Mutating a minibinder against a Myroides M15 family metallopeptidase

Target, an M15 family metallopeptidase from Myroides: MPGIAPGIDGSGANKIEYKGQVEDVFVTGDAATDNKIQSLHPAIRMKATNFMKEANSESKNTLIRIAQGIRTFDEQNDLYAKGRTTEGSKVTNAKGGYSNHNFGLAFDIVGITNGKVDYDLDWNSLSTMGKSHGFEWGGDWKKFKDKPHFQNMFGNSIQSLRNKYNSGNRENGYVKF

Starting binder: MKEEEQLAEALFEFTVDLFDQNPKPPSFAQVLELALAQAKENGDELEDLQAFINALRDAYEEVKRLVRQ

Co-folded model of the target and the binder:
């Protein structure tokens, strides 16, 4: 049997070329999550794939999905440009580069229960799983907790990443660190 | 230093979301009221309320500056 059918994420295969190398694309089986994983920083794609696979293997009645509204740097700047330097209506009022999501190093998760968004999840279990896959959990923050939020900054500050990005220290749209 | 940077980022994202969700830009007072409500709901202890307000004001002014583009 062939692998994941062409077109599940529009890429056509389980493999992609990145920095001149062919890389395996880990597939969770949820097309929305798999598509969003393609936009994350290459450094966390495998980790995010494995986390989401475990989360879904443990979930009984709820699909665990990466939220589609959270933006990478390129996505944020593309939306910001609409109605300013590119065609279309304005869809956001903020530029990218001020959030970990913009660097593709953070993502939020949601549940889909009976076809509807569901934030009433087992956060104790999910946070433990996320940490075991190398992520920090926003529910552990001492100030202004964000339970859906997971990230791995690899020891960088957001200011450090922004400086690197703005100075051109990047490849294929992702900051190098 | 990480906790202060994390707070600033979280408040920035919160503020952007409020600006994007509303037809009119929200006032700082509206943003502060909602931020305090979320902190209370999540059980956040705000040991230094003035520092929290200052951090939120910094985020608010930055978002406002970016929106005026």
């Amino acid at each position: 049997m062939p692998g994941i059918a062409p077109g599940i994420d529009g890429s056509g295969a389980n493999k992609i070329e990145y920095k001149g190398q062919v890389e395996d694309v880990f597939v969770t089986g949820d097309a929305a999550t798999d598509n969003k994983i393609q936009s994350l920083h290459p450094a966390i794609r495998m980790k995010a794939t494995n986390f989401m696979k475990e989360a879904n293997s443990e979930s009984k009645n709820t699909l665990i999905r990466i939220a589609q509204g959270i933006r990478t740097f390129d996505e944020q700047n593309d939306l910001y440009a609409k109605g300013r330097t590119t065609e279309g209506s304005k869809v956001t009022n903020a530029k990218g580069g001020y959030s970990n999501h913009n660097f593709g190093l953070a993502f939020d998760i949601v549940g889909i229960t009976n076809g509807k968004v569901d934030y009433d999840l087992d956060w104790n279990s999910l946070s433990t799983m996320g940490k075991s896959h190398g992520f920090e959990w926003g529910g552990d923050w001492k100030k202004f907790k964000d339970k859906p939020h997971f990230q791995n900054m690899f020891g960088n500050s957001i200011q450090s990443l922004r400086n690197k990005y703005n100075s051109g220290n990047r490849e294929n749209g992702y900051v190098k660190f | 230093m990480k906790e202060e940077e994390q707070l600033a980022e979280a408040l920035f994202e919160f503020t952007v979301d409020l600006f994007d969700q509303n037809p009119k830009p929200p006032s700082f007072a509206q943003v502060l009221e909602l931020a305090l409500a979320q902190a209370k709901e999540n059980g956040d202890e705000l040991e230094d309320l003035q520092a929290f307000i200052n951090a939120l004001r910094d985020a608010y002014e930055e978002v406002k500056r970016l929106v005026r583009q």

Every structure and every effect on binding described here comes from computation, not from an experiment.

Trial 1. Versus the baseline, which for now is the starting binder, E3→I + Q6→F is predicted to bind far worse. On binder helix 1, E3 normally forms a salt bridge with target K142, while Q6 rests against target W141. The variant has no reliable pose, so the lost charge and the added bulk are both suspects.

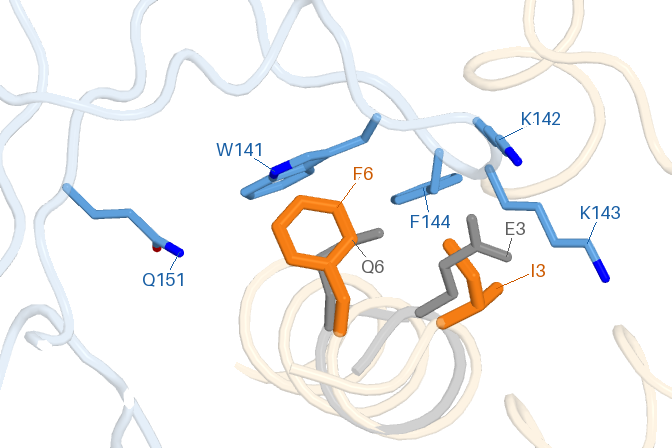
E3→I + Q6→F overlaid on the baseline pose, with old side chains gray, new ones orange, and target residues, including W141, K142 and K143, blue. Each close-up shows one of several predicted models, with close polar atoms joined by dashes; the text counts only contacts that most of the models share.

Trial 2. The D44→S variant, modelled in complex with the target, is seemingly a stronger binder. In a binder loop, aspartate lies against target K143, F144 and K145 and pairs with the charge of K145. Serine keeps only a hydrogen bond to the K145 backbone, suggesting that a small polar group fits here well enough to outweigh a salt bridge. D44→S joins the baseline.

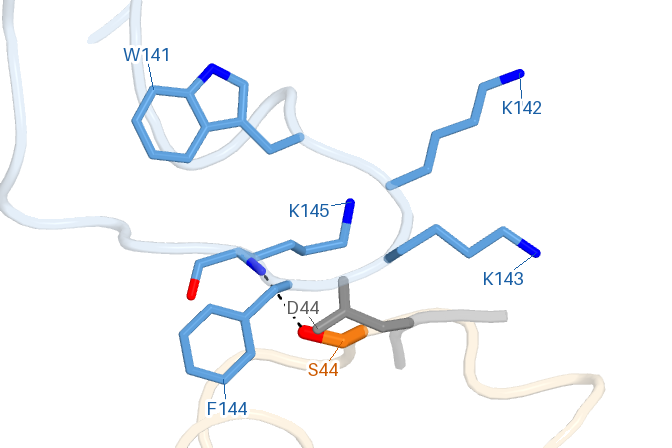
D44→S beside the target loop from W141 to K145.

Trial 3. In the F14→A variant, predicted recognition of the target is far poorer. F14, on binder helix 1, meets the ring of target F144, and with alanine the binder cannot be placed with confidence. The mutation probably removes a wall of the hydrophobic pocket around that ring.

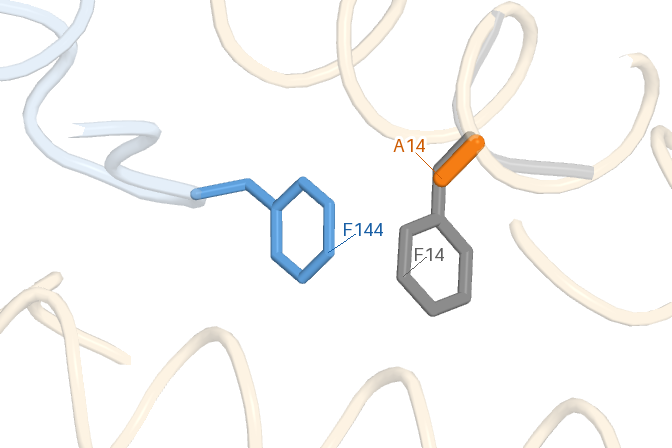
F14→A overlaid on the baseline pose, with target F144.

Trial 4. Against the baseline, A10→W is expected to bind far worse. Binder A10 sits on helix 1, tucked against target W141 and F144. No dependable pose emerges with tryptophan, most likely because an indole cannot fit where a methyl group already reaches the target.

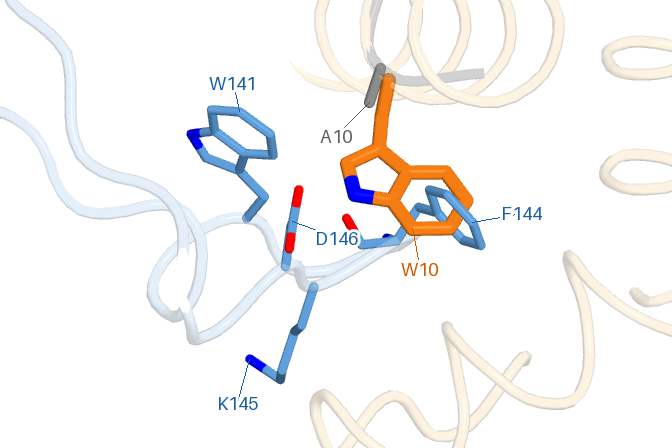
A10→W overlaid on the baseline pose, near target W141, F144 and D146.

Trial 5. Modelled with the target, the F14→N + A35→F variant looks like a weaker binder. Both positions, on binder helices 1 and 2, still touch target F144, but the pose shifts and binder F19 and D20 lose hydrogen bonds to target N93 and Q76, respectively. A ring at 35 apparently cannot stand in for the ring at 14, though the mutations' separate effects are unknown.

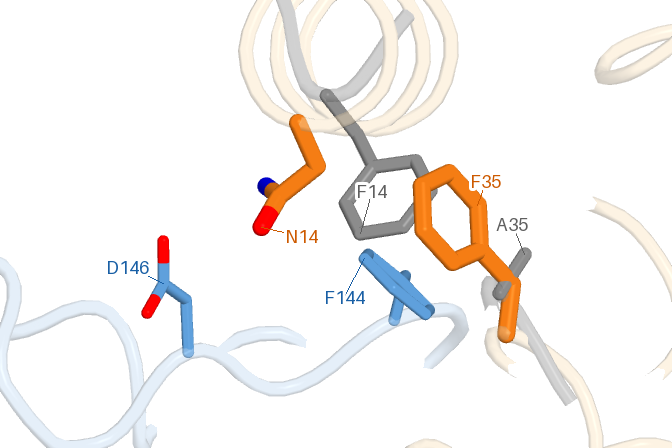
F14→N + A35→F with target F144 and D146.

Trial 6. With N42→D + S44→D, computed recognition of the target is poorer. N42, on binder helix 2, hydrogen-bonds to the backbone of target K145, whereas aspartate, lacking the amide donor, only grazes that residue. D44 regains its salt bridge to K145, but this undoes the favorable change of trial 2, so N42→D cannot be assigned the blame.

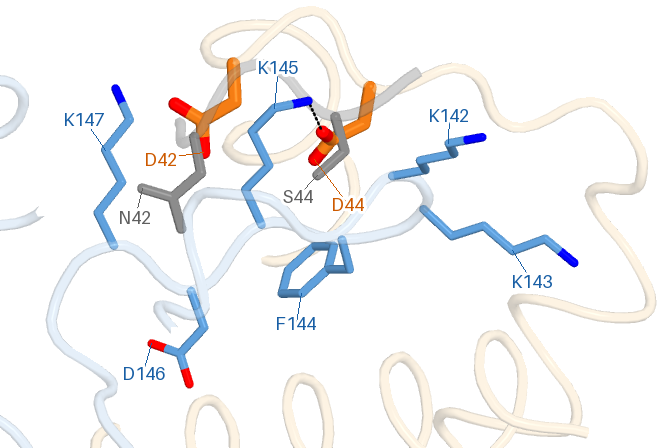
N42→D + S44→D along the target loop from K142 to K147.

Trial 7. Versus the baseline, D17→R is predicted to bind far better. Aspartate on binder helix 1 hardly reaches target S99, while arginine forms salt bridges with target D108 and D146 in a shifted pose. A long, positive side chain seems to suit this acidic patch enough to offset the like charge of target R71 nearby. D17→R is carried forward.

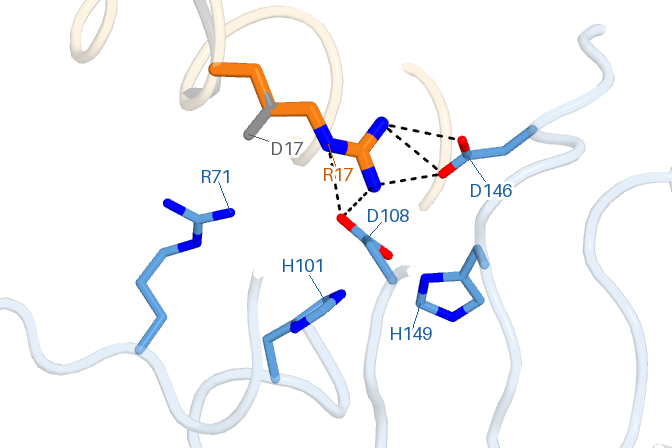
D17→R near target R71, D108 and D146, with the previous binder overlaid on the new pose.

Trial 8. The E62→A variant appears to be a weaker binder in the modelled complex. E62, on binder helix 3, leans on target Y98 and hydrogen-bonds to it, while alanine merely brushes target G96 and G97. The pose moves and binder F12 also leaves Y98, so the glutamate may help steady this side of the interface.

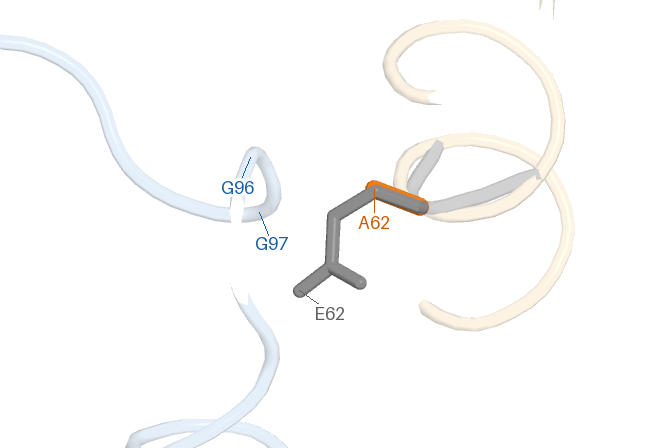
E62→A near target G96 and G97, with the baseline overlaid on the new pose.

Trial 9. In the E9→I + E13→N variant, predicted recognition of the target is better. On binder helix 1, I9 keeps the glutamate's contacts with target W141 and I158, plausible partners for a hydrophobic side chain, and drops those with S99 and N100. As the pose shifts, position 13 trades a salt bridge with target R71 and a hydrogen bond to S99 for hydrogen bonds to target D146 and H149. Either mutation could account for the gain, and both enter the baseline.

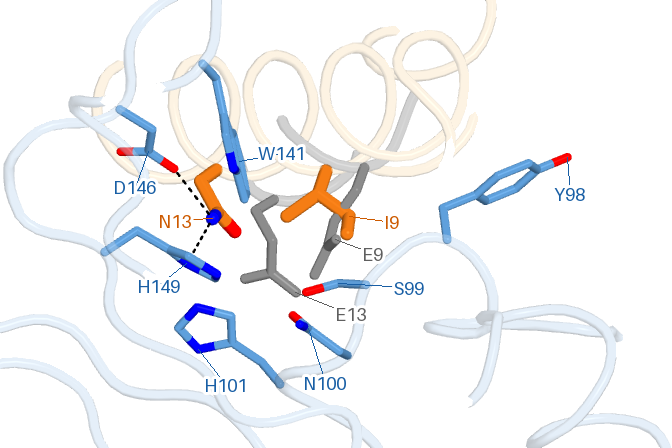
E9→I + E13→N among target S99, N100, W141, D146 and H149.

Trial 10. Compared with the baseline, A10→Y + S44→A is expected to bind far worse. Tyrosine loses alanine's contact with target W141, and binder L11 and F14 come away from target F144, which suggests crowding at position 10. However, A44 also gives up the hydrogen bond to the target K145 backbone, touching F144 instead, so both mutations may contribute.

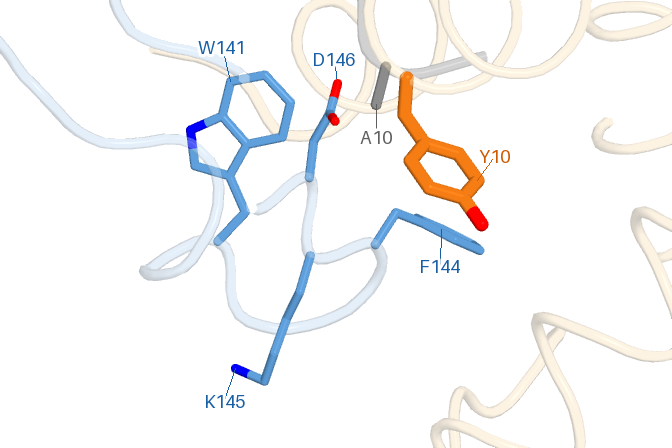
A10→Y with target W141, F144, K145 and D146.

Trial 11. The Q6→W + S44→W variant, modelled with the target, is seemingly a much weaker binder. Binder Q6 and S44 meet the same target loop, at W141 and K145 respectively. Tryptophan may be too large at either spot, but without a trustworthy pose that remains a guess.

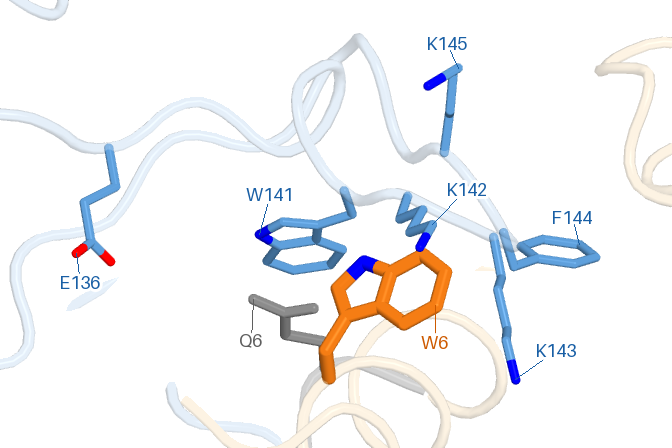
Q6→W near target E136, W141 and K142.

Trial 12. In the Q69→E variant, predicted recognition of the target is essentially intact. This is the binder's last residue, and it makes no lasting target contact as either amide or acid, which probably explains why the charge matters little. The baseline keeps Q69.

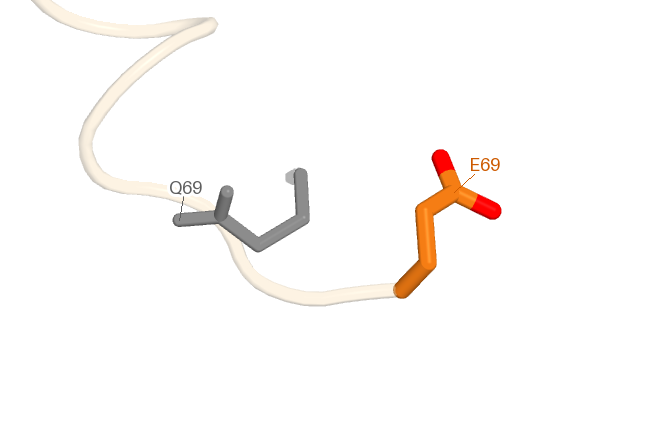
Q69→E with the baseline overlaid on the new pose and no target residue close enough to draw.

Trial 13. Versus the baseline, A35→Y + R65→W is computed to bind worse. Y35 still touches target F144, and position 65, on binder helix 3, exchanges a glancing contact with target A94 for one with E87. Binder N42 and E45 stop packing against target K145 and K142, respectively. Bulk at 35 might disturb the fit around that loop, though it is not tested alone.

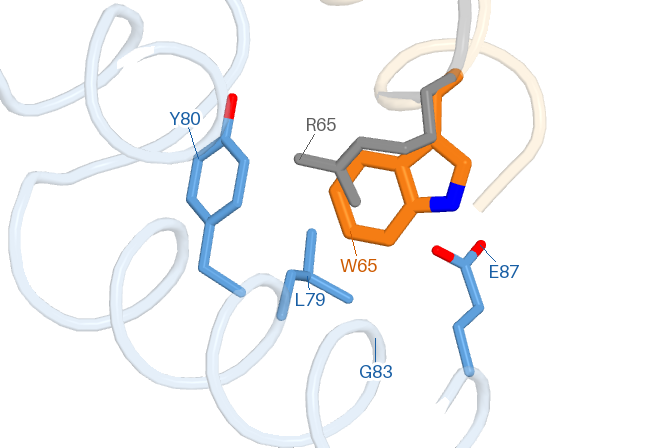
R65→W near target L79, Y80 and E87, with the baseline overlaid on the new pose.

Trial 14. The modelled R68→E variant seems no different as a binder. Neither residue engages the target steadily from the binder's tail. Binder E62 loses its packing against target Y98 at no evident cost, and the baseline keeps R68.

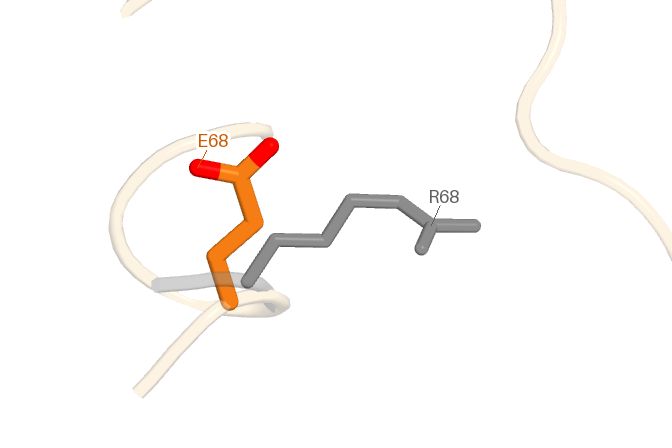
R68→E with the baseline overlaid on the new pose and no target residue within drawing range.

Trial 15. With F12→A, predicted recognition of the target is about the same. The ring on binder helix 1 lies against target S99, while alanine scarcely reaches target Y98. Binder L66 gains contact with Y98 and may compensate, or the ring may simply contribute little. The baseline keeps F12.

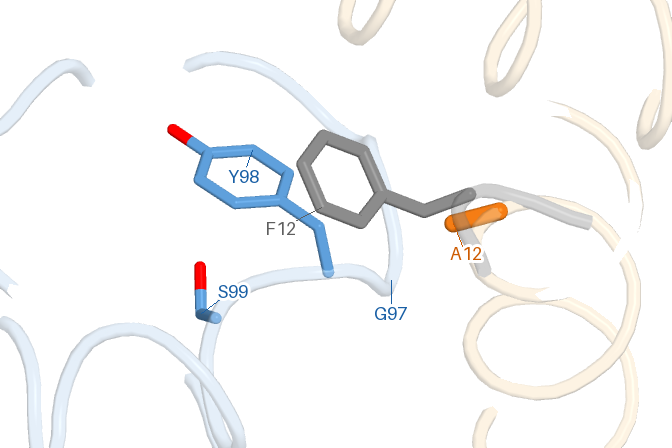
F12→A beside target G97, Y98 and S99.

Trial 16. Against the baseline, E3→R + Q38→M is predicted to bind far worse. Binder E3 touches target K143, and Q38, on binder helix 2, touches target F144. Neither replacement holds a contact in the shifted pose. Arginine may be repelled by this lysine-rich target loop, but the methionine could matter too.

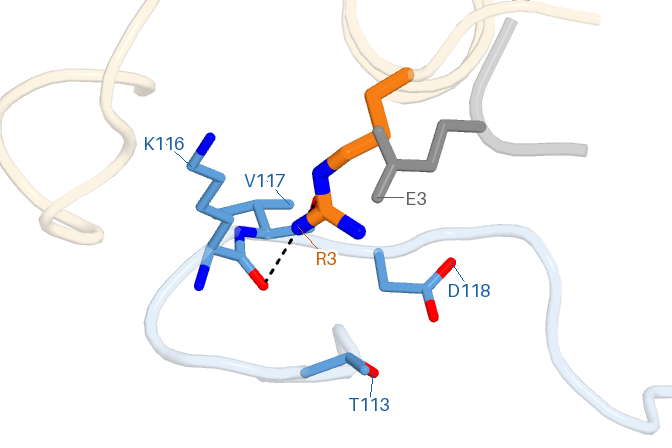
E3→R near target T113, K116 and D118, with the baseline overlaid on the new pose.

Trial 17. The E5→Q + R17→M variant, modelled in the complex, looks like a much weaker binder. Uncharged methionine loses the salt bridges to target D108 and D146, and binder N13 loses its hydrogen bond to D146. That fits trial 7, although Q5, on binder helix 1, also gives up packing and a backbone hydrogen bond with target I158 and may share the cost.

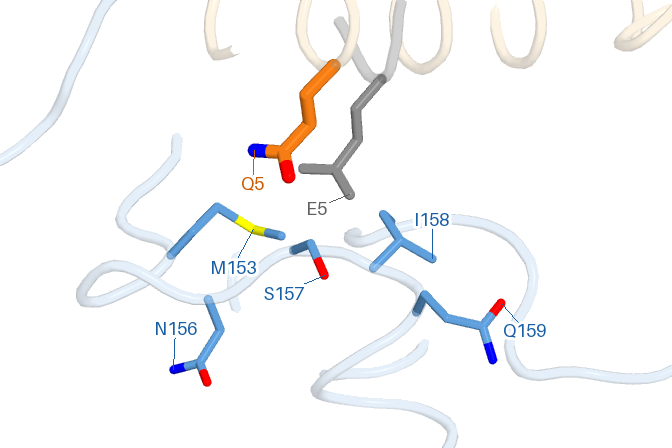
E5→Q beside target S157, I158 and Q159.

Trial 18. In the A10→L variant, computed recognition of the target is far poorer. Leucine retains contact with target W141, F144 and D146 and adds H149, but the binder shifts, separating its I9 from W141 and breaking the hydrogen bond from its N13 to D146. The larger side chain probably wedges its neighbors away from their partners.

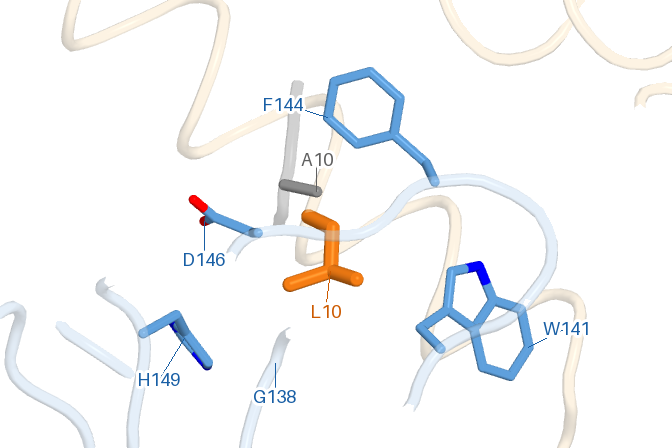
A10→L among target W141, F144, D146 and H149.

The best design overall comes from trial 9. It carries E9→I + E13→N + D17→R + D44→S and is predicted to bind far better than the start, with a confidently modelled interface.

Final binder: MKEEEQLAIALFNFTVRLFDQNPKPPSFAQVLELALAQAKENGSELEDLQAFINALRDAYEEVKRLVRQ

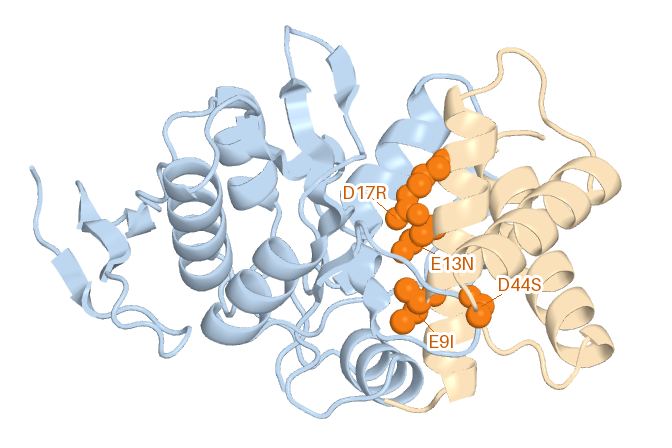
The final complex, with the target pale blue, the binder pale orange and the side chains that differ from the start as orange spheres.

The predictions favor a binder that cups target F144 in a largely hydrophobic pocket, formed here by binder A10, L11, F14, A35, Q38, A39 and F52. Phenylalanine is preferred at 14 and alanine at 10, where every larger residue tried fares far worse. They also favor arginine at binder position 17, reaching target D108 and D146, and a small hydrogen-bonding residue at 44, against the target K145 backbone. Binder I9, on target W141 and I158, and binder N13, bonded to target D146 and H149, are supported as a pair. Binder E62 is worth keeping beside target Y98.

Besides enlarging binder position 10 or trimming 14, the predictions disfavor variants with aromatics at 6 or 35 and those that replace E3, E5, Q38 or N42, although that evidence comes only from paired mutations. Binder positions 12, 68 and 69 tolerate the mutations tried, with no predicted gain.